Nanobody design against flatworm ribosomal protein S9

The target is ribosomal protein S9 from Platyhelminthes, the flatworms, and the sequence used may be just one domain of it. The site is a surface of strands and neighbouring loops, with helical residues at its edge. All structures and binding outcomes here are computed predictions, and none has been measured.

Target sequence: MDPDLNQKFVDTFGQKKHAFAEARVFHPGTGKFTVNEKRLLEFFPELGNREQLMFPLQLTGMLGAVDVTAKIADTETGSSSKANALRLAIARALACFLPGDLGANRLRAAGLLTQDDRFSERKKPGQKKARKKPIW

Starting nanobody: QVQLQESGGGLVQAGGSLRLSCAASGSVSSILVTGWYRQAPGKQRELVAVIIGDKISYADSVKGRFTISRDNAKNTVYLQMDSLRPEDTAVYYCNAWVRGPYILKYWGQGTQVTVSS

In silico complex, binder last:
């Protein structure tokens, strides 16, 4: 459901090790950022994690221009893995809003989009190696 | 383009077990992530378990008691719930994240699990 007629959102996910994050990114926005219904500073008190989360927004010029609502699964993972999982989710959402050179291509060149999003290598005989694998 | 149908919910006494099933149909080869979420009355929907590729993650509250698995031949994901507690009472939702023009999120209709003391 859209929050209003002129604001759109994209739902994405990201993972790092066993950390799993969902992001809903709204555009246009005012820079609101919540994680598990807490303010960003409350959920990620360490500056390094917050810098990682801001980087895709800074790179695409979207800092202060989107709102982010995130849910991070309560798994036994460190805060760095959780931040990286959420960063991937945010980067994926930004790529949807901004296809092309100022968005998706820039995010990809900076390594903020995983190879898993766009690849499926053929399986090798005797050893299975897949870029993407159907869950079913 | 993916439809999800949960089954297996019901009423059970504390300490008991239930097995939930989630049958997927439609564009199932495009599924990237499957998982189970739950929503207790008055609370937000929360992740219970998720499968991404070969990796499985559980919420801390259910780790060791719940087991997620899949049967690729039947396009079905299961949640085996053992040692159930009254606080596990919730509507359980199957979820899938699917590759399309964008990443798309689908939900099943939900199945009620009620654990009595």
């Amino acid at each position: 459901m859209d929050p209003d007629l002129n604001q759109k959102f994209v739902d994405t996910f990201g993972q790092k090790k066993h950390a799993f994050a969902e992001a809903r990114v709204f555009h246009p926005g005012t820079g609101k950022f919540t994680v598990n219904e807490k303010r960003l500073l409350e959920f990620f008190p360490e500056l390094g994690n917050r810098e990682q989360l801001m980087f895709p927004l800074q790179l695409t010029g979207m800092l202060g221009a989107v709102d982010v609502t995130a849910k991070i699964a309560d798994t036994e993972t460190g805060s760095s893995s959780k931040a990286n999982a959420l960063r991937l989710a945010i980067a994926r959402a930004l790529a949807c809003f901004l296809p092309g050179d100022l968005g998706a291509n820039r995010l990809r060149a900076a390594g903020l989009l995983t190879q898993d999003d766009r690849f499926s290598e053929r399986k090798k005989p005797g050893q299975k190696k897949a870029r993407k694998k159907p869950i079913w | 383009q993916v439809q999800l149908q949960e089954s297996g919910g019901g009423l059970v006494q504390a300490g008991g077990s239930l097995r939930l099933s989630c049958a997927a149909s439609g564009s199932v080869s495009s599924i990237l992530v499957t998982g189970w979420y739950r929503q207790a009355p008055g609370k937000q929907r929360e992740l219970v378990a998720v499968i991404i590729g070969d990796k499985i993650s559980y919420a801390d509250s259910v780790k060791g008691r719940f087991t997620i698995s899949r049967d690729n031949a039947k396009n079905t994901v299961y949640l085996q719930m053992d040692s159930l507690r009254p606080e596990d009472t919730a509507v359980y939702y199957c979820n899938a994240w699917v590759r399309g023009p964008y990443i798309l999120k689908y939900w099943g209709q939900g199945t009620q699990v009620t654990v009595s003391s």

Residues are numbered sequentially along each chain, without an antibody numbering scheme. Mutations are always in the binder, and target residues are marked as such. Each design is compared with the parent sequence, meaning the best one so far.

The first design is p.Ile31Met + p.Ile52His. Ile31 in CDR1 has no stable target contact, while Ile52 in CDR2 rests against target Gln15 and Phe20. Binding-wise, the variant is predicted to be about unchanged, and the parent stays. Met31 also makes no stable contact. His52 hydrogen bonds to target Gln15, and in a shifted pose framework Leu47 picks up target Phe20. The new contacts may roughly repay the packing lost at position 52.

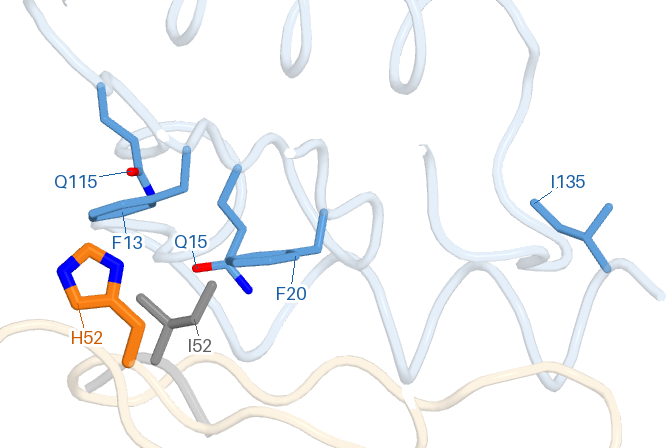
Close-up of p.Ile52His near target Phe13, Gln15 and Phe20, with the old side chain gray, the new one orange and target residues blue. Each close-up shows one of several predicted models, with close polar atoms joined by dashes; the discussion ignores those that don't recur across predictions.

In p.Ser57Ala + p.Lys105Gln, CDR2 gives up a serine that hydrogen bonds to the backbone of target His18. CDR3 gives up a lysine that forms salt bridges with target Asp11 and Glu22, though it also lies near the positive target Arg24. The computed verdict is strongly detrimental. No reliable pose emerges, so new contacts are unknown. Removing both a hydroxyl and a charge plausibly loosens two separate anchors.

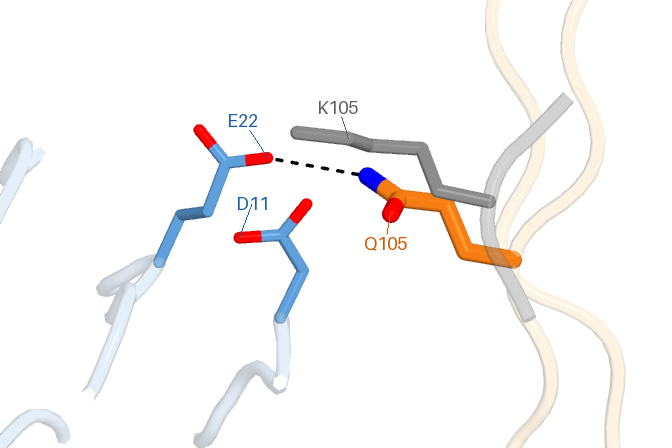
Close-up of p.Lys105Gln with target Asp11 and Glu22.

The design p.Ile56Leu + p.Trp97Lys replaces a CDR2 residue that only grazes target His18 and a CDR3 tryptophan lying across target Asp11, Thr12, Phe13 and Glu22. According to the prediction, it binds far worse than the parent sequence, and the model cannot place it with confidence. Trp97 is the likelier cause, since a slender, charged lysine cannot cover a strand as a broad indole ring does.

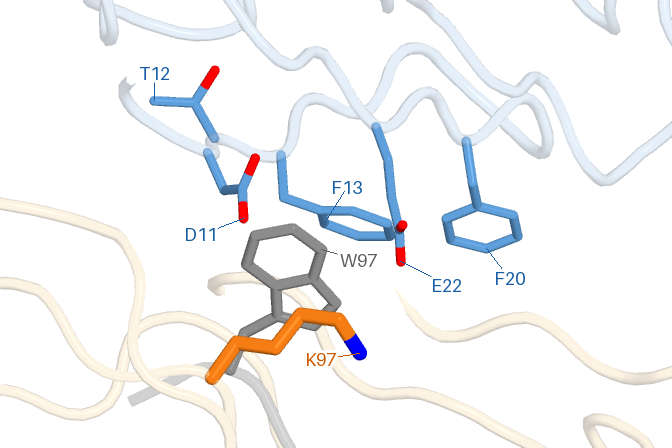
Close-up of p.Trp97Lys with target Asp11, Thr12, Phe13, Phe20 and Glu22.

With p.Val28Thr + p.Ser57Thr, the residues replaced are a CDR1 valine with no lasting target contact and the serine bonded to the target His18 backbone. In the model, the pair makes the binder stickier, and this design becomes the parent sequence. Thr57 keeps the hydrogen bond and Thr28 stays clear of the target, so the contacts at these positions do not explain the gain.

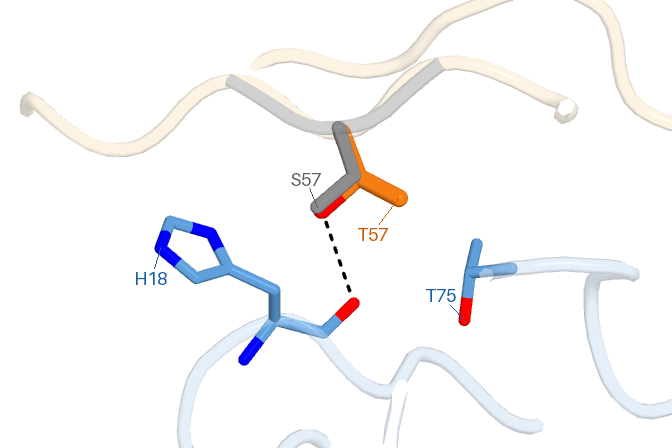
Close-up of p.Ser57Thr with target His18 and Thr75.

Next is p.Ile52Phe + p.Ile103Val. Ile52 sits on target Gln15 and Phe20, and Ile103 in CDR3 on target Phe13 and Phe119. The variant gives a loss of predicted affinity and is dropped. The pose moves, with Phe52 keeping both partners and Val103 keeping only target Phe13. The shorter valine may provide too little hydrophobic surface, although the rigid ring at 52 could also contribute.

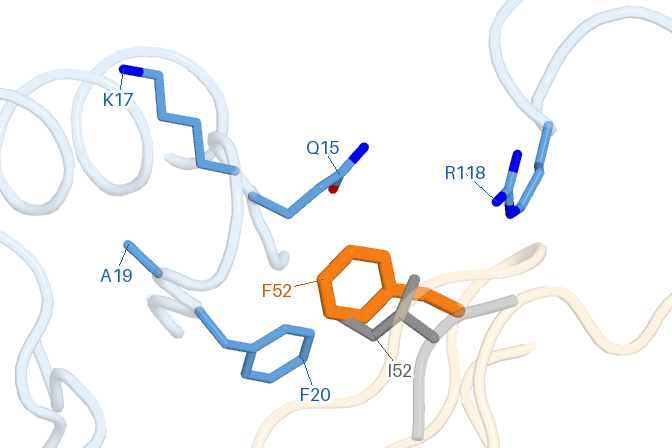
Close-up of p.Ile52Phe with target Gln15, Lys17, Ala19 and Phe20.

The design p.Gly53Asp + p.Ile56Thr + p.Ile103Phe alters CDR2 at Gly53, which has no stable contact, and at Ile56, which brushes target His18. It also enlarges the residue on target Phe13 and Phe119. Predicted binding is impaired. In a shifted pose, Asp53 remains free, the Thr56 backbone bonds to target His18, and Phe103 meets target Thr12, Phe13 and Arg92. However, Lys105 loses its salt bridge to target Asp11, and Arg99 in CDR3 leaves target Phe119. The bulky ring may push its own loop out of position.

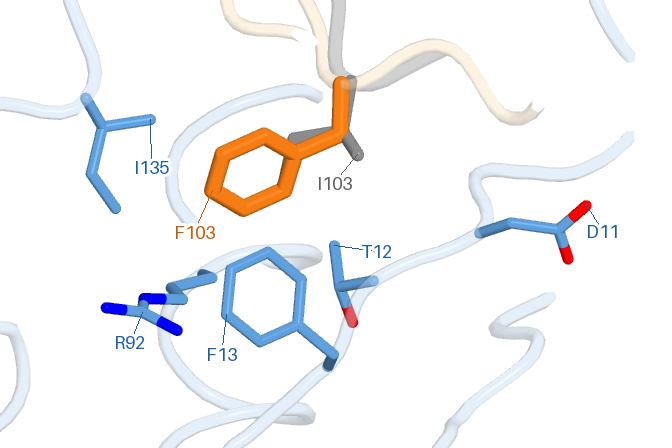
Close-up of p.Ile103Phe with target Asp11, Thr12, Phe13 and Arg92, the old binder laid onto the new pose.

In p.Ile56Met + p.Tyr102Glu, the light contact with target His18 is varied together with a CDR3 tyrosine that leans on target Cys96, in a helix. The computed verdict is detrimental. Met56 is as peripheral as the isoleucine, Glu102 still reaches target Cys96, and Arg99 loses target Phe119. A carboxylate is costly to shield from water and may be a poor neighbour for this largely nonpolar spot.

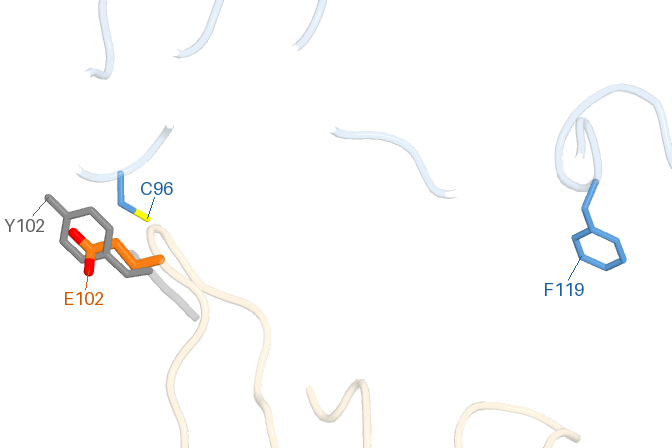
Close-up of p.Tyr102Glu with target Cys96 and Phe119.

The combination p.Ile52Asp + p.Leu104Glu + p.Lys105Gln replaces the isoleucine on target Gln15 and Phe20, a CDR3 leucine without stable contacts, and the lysine paired with target Asp11 and Glu22. It is predicted to bind worse than the parent sequence. The pose shifts, Asp52 leaves target Phe20, Glu104 finds no partner, and Gln105 only skims the two acids. Lost packing and lost salt bridges are both plausible causes, and all three mutations make the binder more negative against a site bearing several acidic residues.

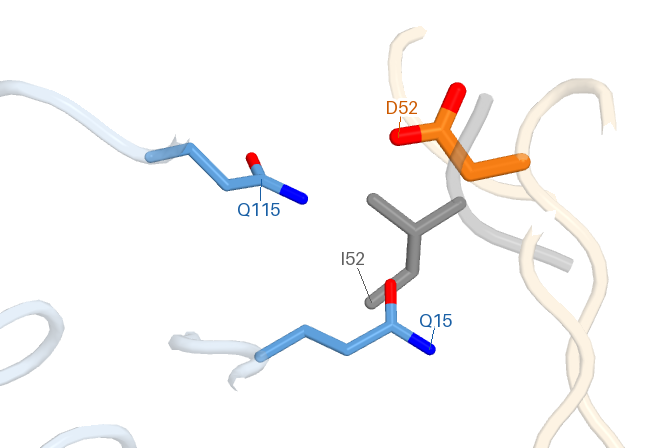
Close-up of p.Ile52Asp with target Gln15 and Gln115, the old binder laid onto the new pose.

The design p.Val50Trp + p.Trp97Leu enlarges a CDR2 valine on target Phe20 and shrinks the tryptophan covering target Asp11, Thr12, Phe13 and Glu22. The modelled binder is much less sticky and has no dependable pose. Trp50 may be too large for its space, and Leu97 too small to cover the strand. Both replacements of Trp97 accompany a collapse, though neither is tested alone.

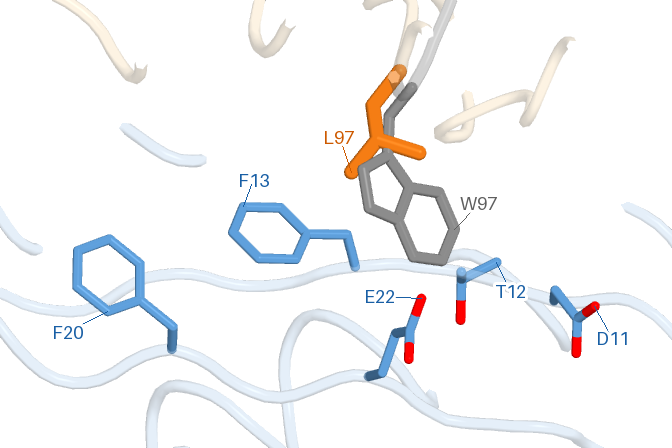
Close-up of p.Trp97Leu with target Asp11, Thr12, Phe13, Phe20 and Glu22.

Two tyrosines change in p.Tyr58Ile + p.Tyr102Phe. Tyr58 in CDR2 lightly touches target Asp74 and Thr75, and Tyr102 rests on target Cys96. Predicted affinity is near parity, so the parent is kept. Ile58 grazes target Thr75, Phe102 holds the Cys96 contact, and Thr57 adds packing on target Phe20. Neither tyrosine hydroxyl appears to matter much.

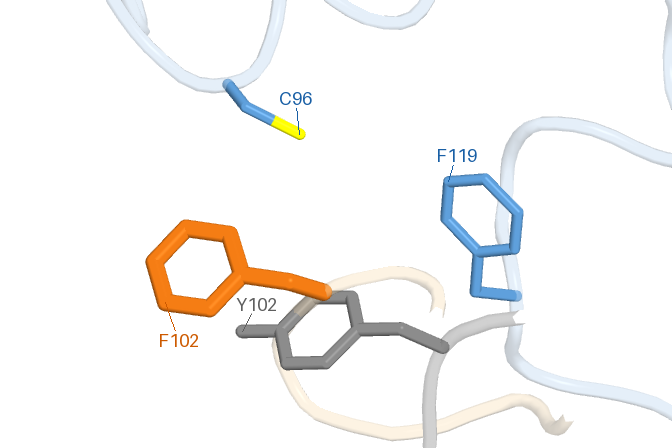
Close-up of p.Tyr102Phe with target Cys96 and Phe119.

The design p.Ile52Ser + p.Lys55Thr + p.Thr57Lys is confined to CDR2. Ile52 contacts target Gln15 and Phe20, Lys55 brushes target Lys17, and Thr57 bonds to the target His18 backbone. Binding-wise, the model finds it impaired. Ser52 hydrogen bonds to target Gln15 but leaves Phe20, and Thr55 remains marginal. Lys57 lies along target His18, Ala19 and Phe20 without the backbone bond, while framework Asp60 loses its bond to the target Glu76 backbone. The lysine's packing apparently does not make up for these losses.

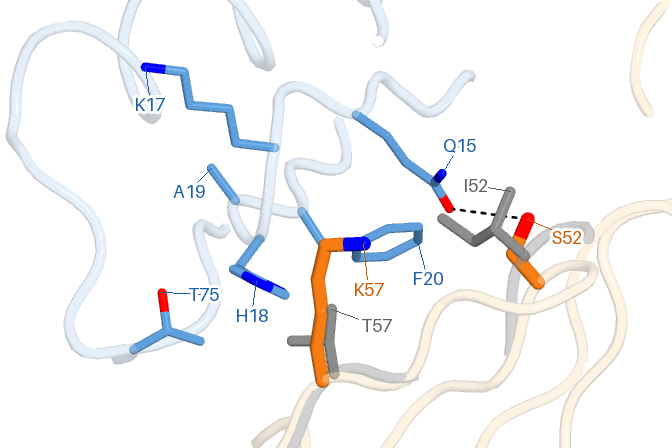
Close-up of p.Thr57Lys + p.Ile52Ser with target Gln15, His18, Ala19 and Phe20.

In p.Val33Ala + p.Gly53Asp, a CDR1 valine touching target Phe13 and Phe20 is trimmed, and the contact-free glycine gains a side chain. The computed verdict is beneficial, and this becomes the parent sequence. Ala33 keeps only target Phe13, and Asp53 has no stable partner. The pose shifts, with Ile52 now reaching target Phe13 and Thr57 bonding to target Gln15. The smaller alanine may let the binder settle differently against the aromatic pair, but the two mutations cannot be separated. Arg99 leaves target Phe119 here too, so that contact seems dispensable.

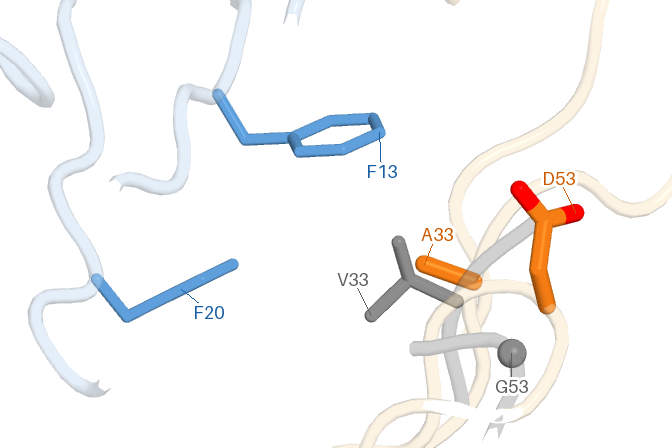
Close-up of p.Val33Ala + p.Gly53Asp with target Phe13 and Phe20.

Next comes p.Ile52Tyr + p.Thr57Ser + p.Tyr102Gly. In the parent, Ile52 touches target Phe13, Gln15 and Phe20, Thr57 bonds to target Gln15, and Tyr102 lies on target Cys96. According to the prediction, the variant binds better, and it takes over as parent sequence. Tyr52 packs against target Gln15 and Phe20 and hydrogen bonds to the His18 backbone, as Ser57 also does. Gly102 scarcely reaches target Cys96, so a ring there seems optional. The pose shifts: framework Gln44 swaps target Glu37 for Lys71, and the Asp60 backbone swaps target Asp74 for Ala73. Tyrosine probably suits position 52 by combining packing with a hydrogen bond, though it is not tested alone.

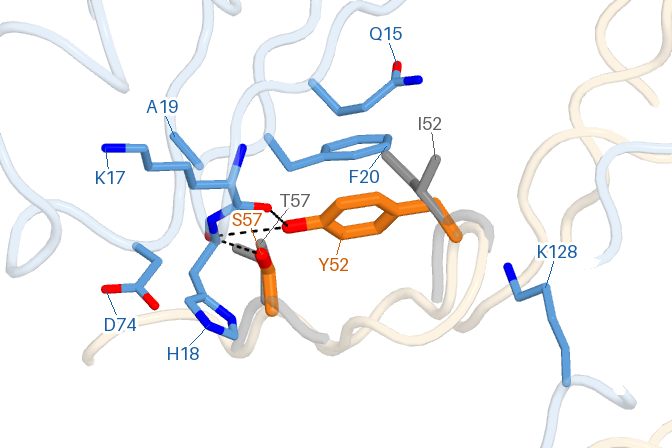
Close-up of p.Ile52Tyr + p.Thr57Ser with target Gln15, His18 and Phe20, the old binder laid onto the new pose.

The design p.Tyr52Asn + p.Asp53Gly + p.Ser57Ala replaces both residues bonded to the target His18 backbone, plus an aspartate that now grazes target Gln15. In the model, this renders the binder less sticky. Asn52 bonds to target Gln15, Gly53 has no stable contact, and Ala57 makes only glancing ones. In the shifted pose, Lys55 gains a salt bridge to target Asp117 and the Ile56 backbone bonds to target His18. These seem insufficient to replace the ring on target Phe20 and the original hydrogen bonds.

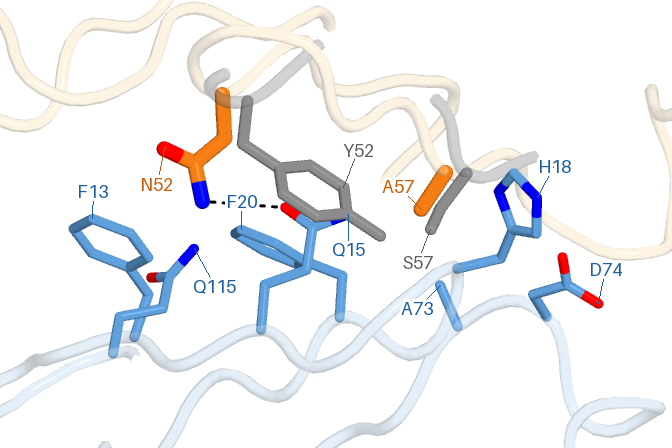
Close-up of p.Tyr52Asn + p.Ser57Ala with target Gln15, His18, Phe20 and Ala73.

In p.Ile56Val + p.Tyr58Glu + p.Lys105Ile, Ile56 starts without a stable contact, Tyr58 brushes target Ala73 and Asp74, and Lys105 pairs with target Asp11. The result is a large loss of predicted affinity, with no trustworthy pose. Isoleucine cannot form the salt bridge, and Glu58 may be repelled by target Asp74. Every design lacking Lys105 fares worse, though each carries other mutations.

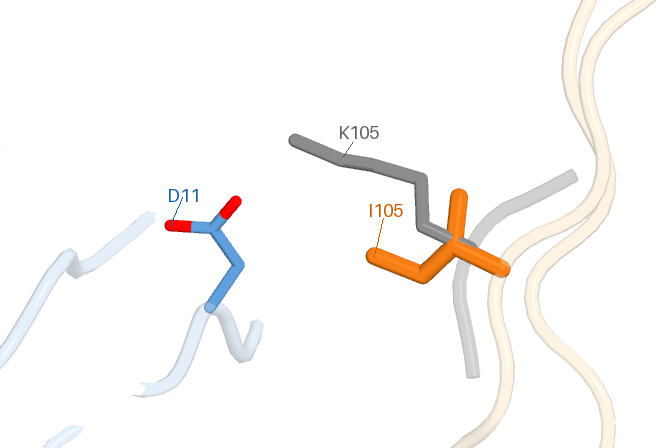
Close-up of p.Lys105Ile with target Asp11, the variant laid onto the earlier design's pose.

The design p.Tyr52Arg + p.Ala59Phe + p.Arg99Gly replaces the tyrosine on target Gln15, His18 and Phe20, a CDR2 alanine just touching target Ala73 and Asp74, and an arginine bonded to the target Asp116 backbone. Predicted binding is impaired, and the parent stays. Arg52 packs on target Gln15 and Phe20 but hydrogen bonds to Gln15 instead of His18. Phe59 makes only faint contacts, and Gly99 has no stable one. As the pose shifts, Ala33 leaves target Phe13 and Gln44 loses target Lys71. The two lost bonds to the target backbone may account for part of the decline.

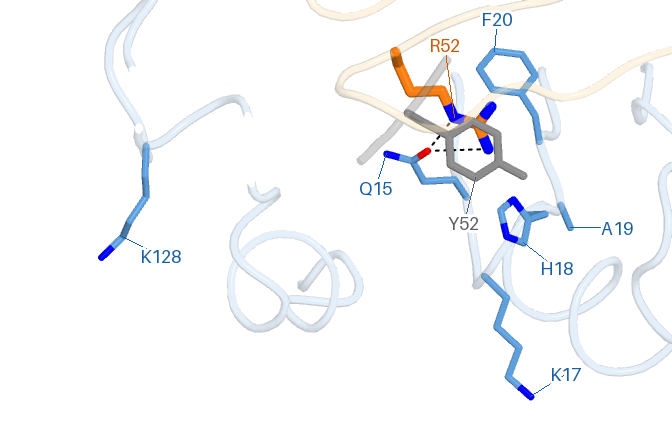
Close-up of p.Tyr52Arg with target Gln15, Lys17, His18 and Phe20.

The best design overall carries p.Val28Thr + p.Val33Ala + p.Ile52Tyr + p.Gly53Asp + p.Tyr102Gly, with position 57 back at its original serine. Its predicted binding is far better than that of the starting nanobody, and its interface is modelled with confidence.

Final nanobody: QVQLQESGGGLVQAGGSLRLSCAASGSTSSILATGWYRQAPGKQRELVAVIYDDKISYADSVKGRFTISRDNAKNTVYLQMDSLRPEDTAVYYCNAWVRGPGILKYWGQGTQVTVSS

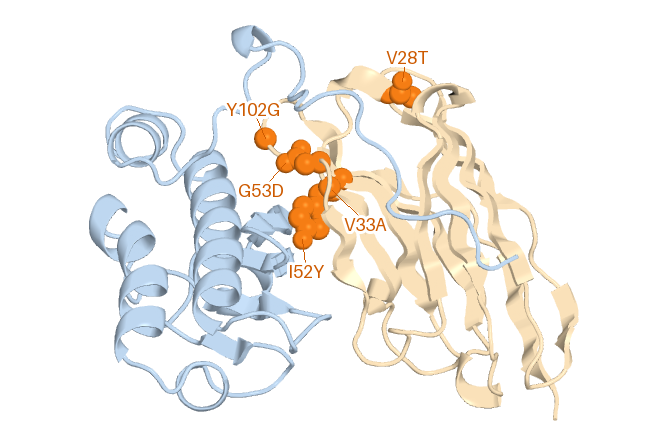
The whole final complex, with the target pale blue, the binder pale orange and side chains that differ from the start shown as orange spheres.

For this target, the predictions favor nonpolar cover over its Phe13 and Phe20. Binder Leu32, a small Ala33, a broad Trp97 and a medium-sized Ile103 meet the first, while Leu47, Val50 and Tyr52 meet the second. Around that core they favor hydroxyl groups at 52 and 57 for the target His18 backbone, and a positive Lys105 for target Asp11. Arg99 bonds to the target Asp116 backbone. The framework, never varied here, also contributes: Tyr37 bonds to target Glu22, Gln44 to target Lys71 and Asp60 to the target loop at Ala73 and Thr75, while Lys63 pairs with target Asp74 and Glu76.

The predictions argue against replacing Trp97 or Lys105, putting a bulky ring at 50, resizing Ile103, using a short polar residue at 52, or adding glutamate at 58 or 102. Positions 58 and 102 otherwise appear tolerant. Because every design combines mutations, these preferences for single positions remain inferences.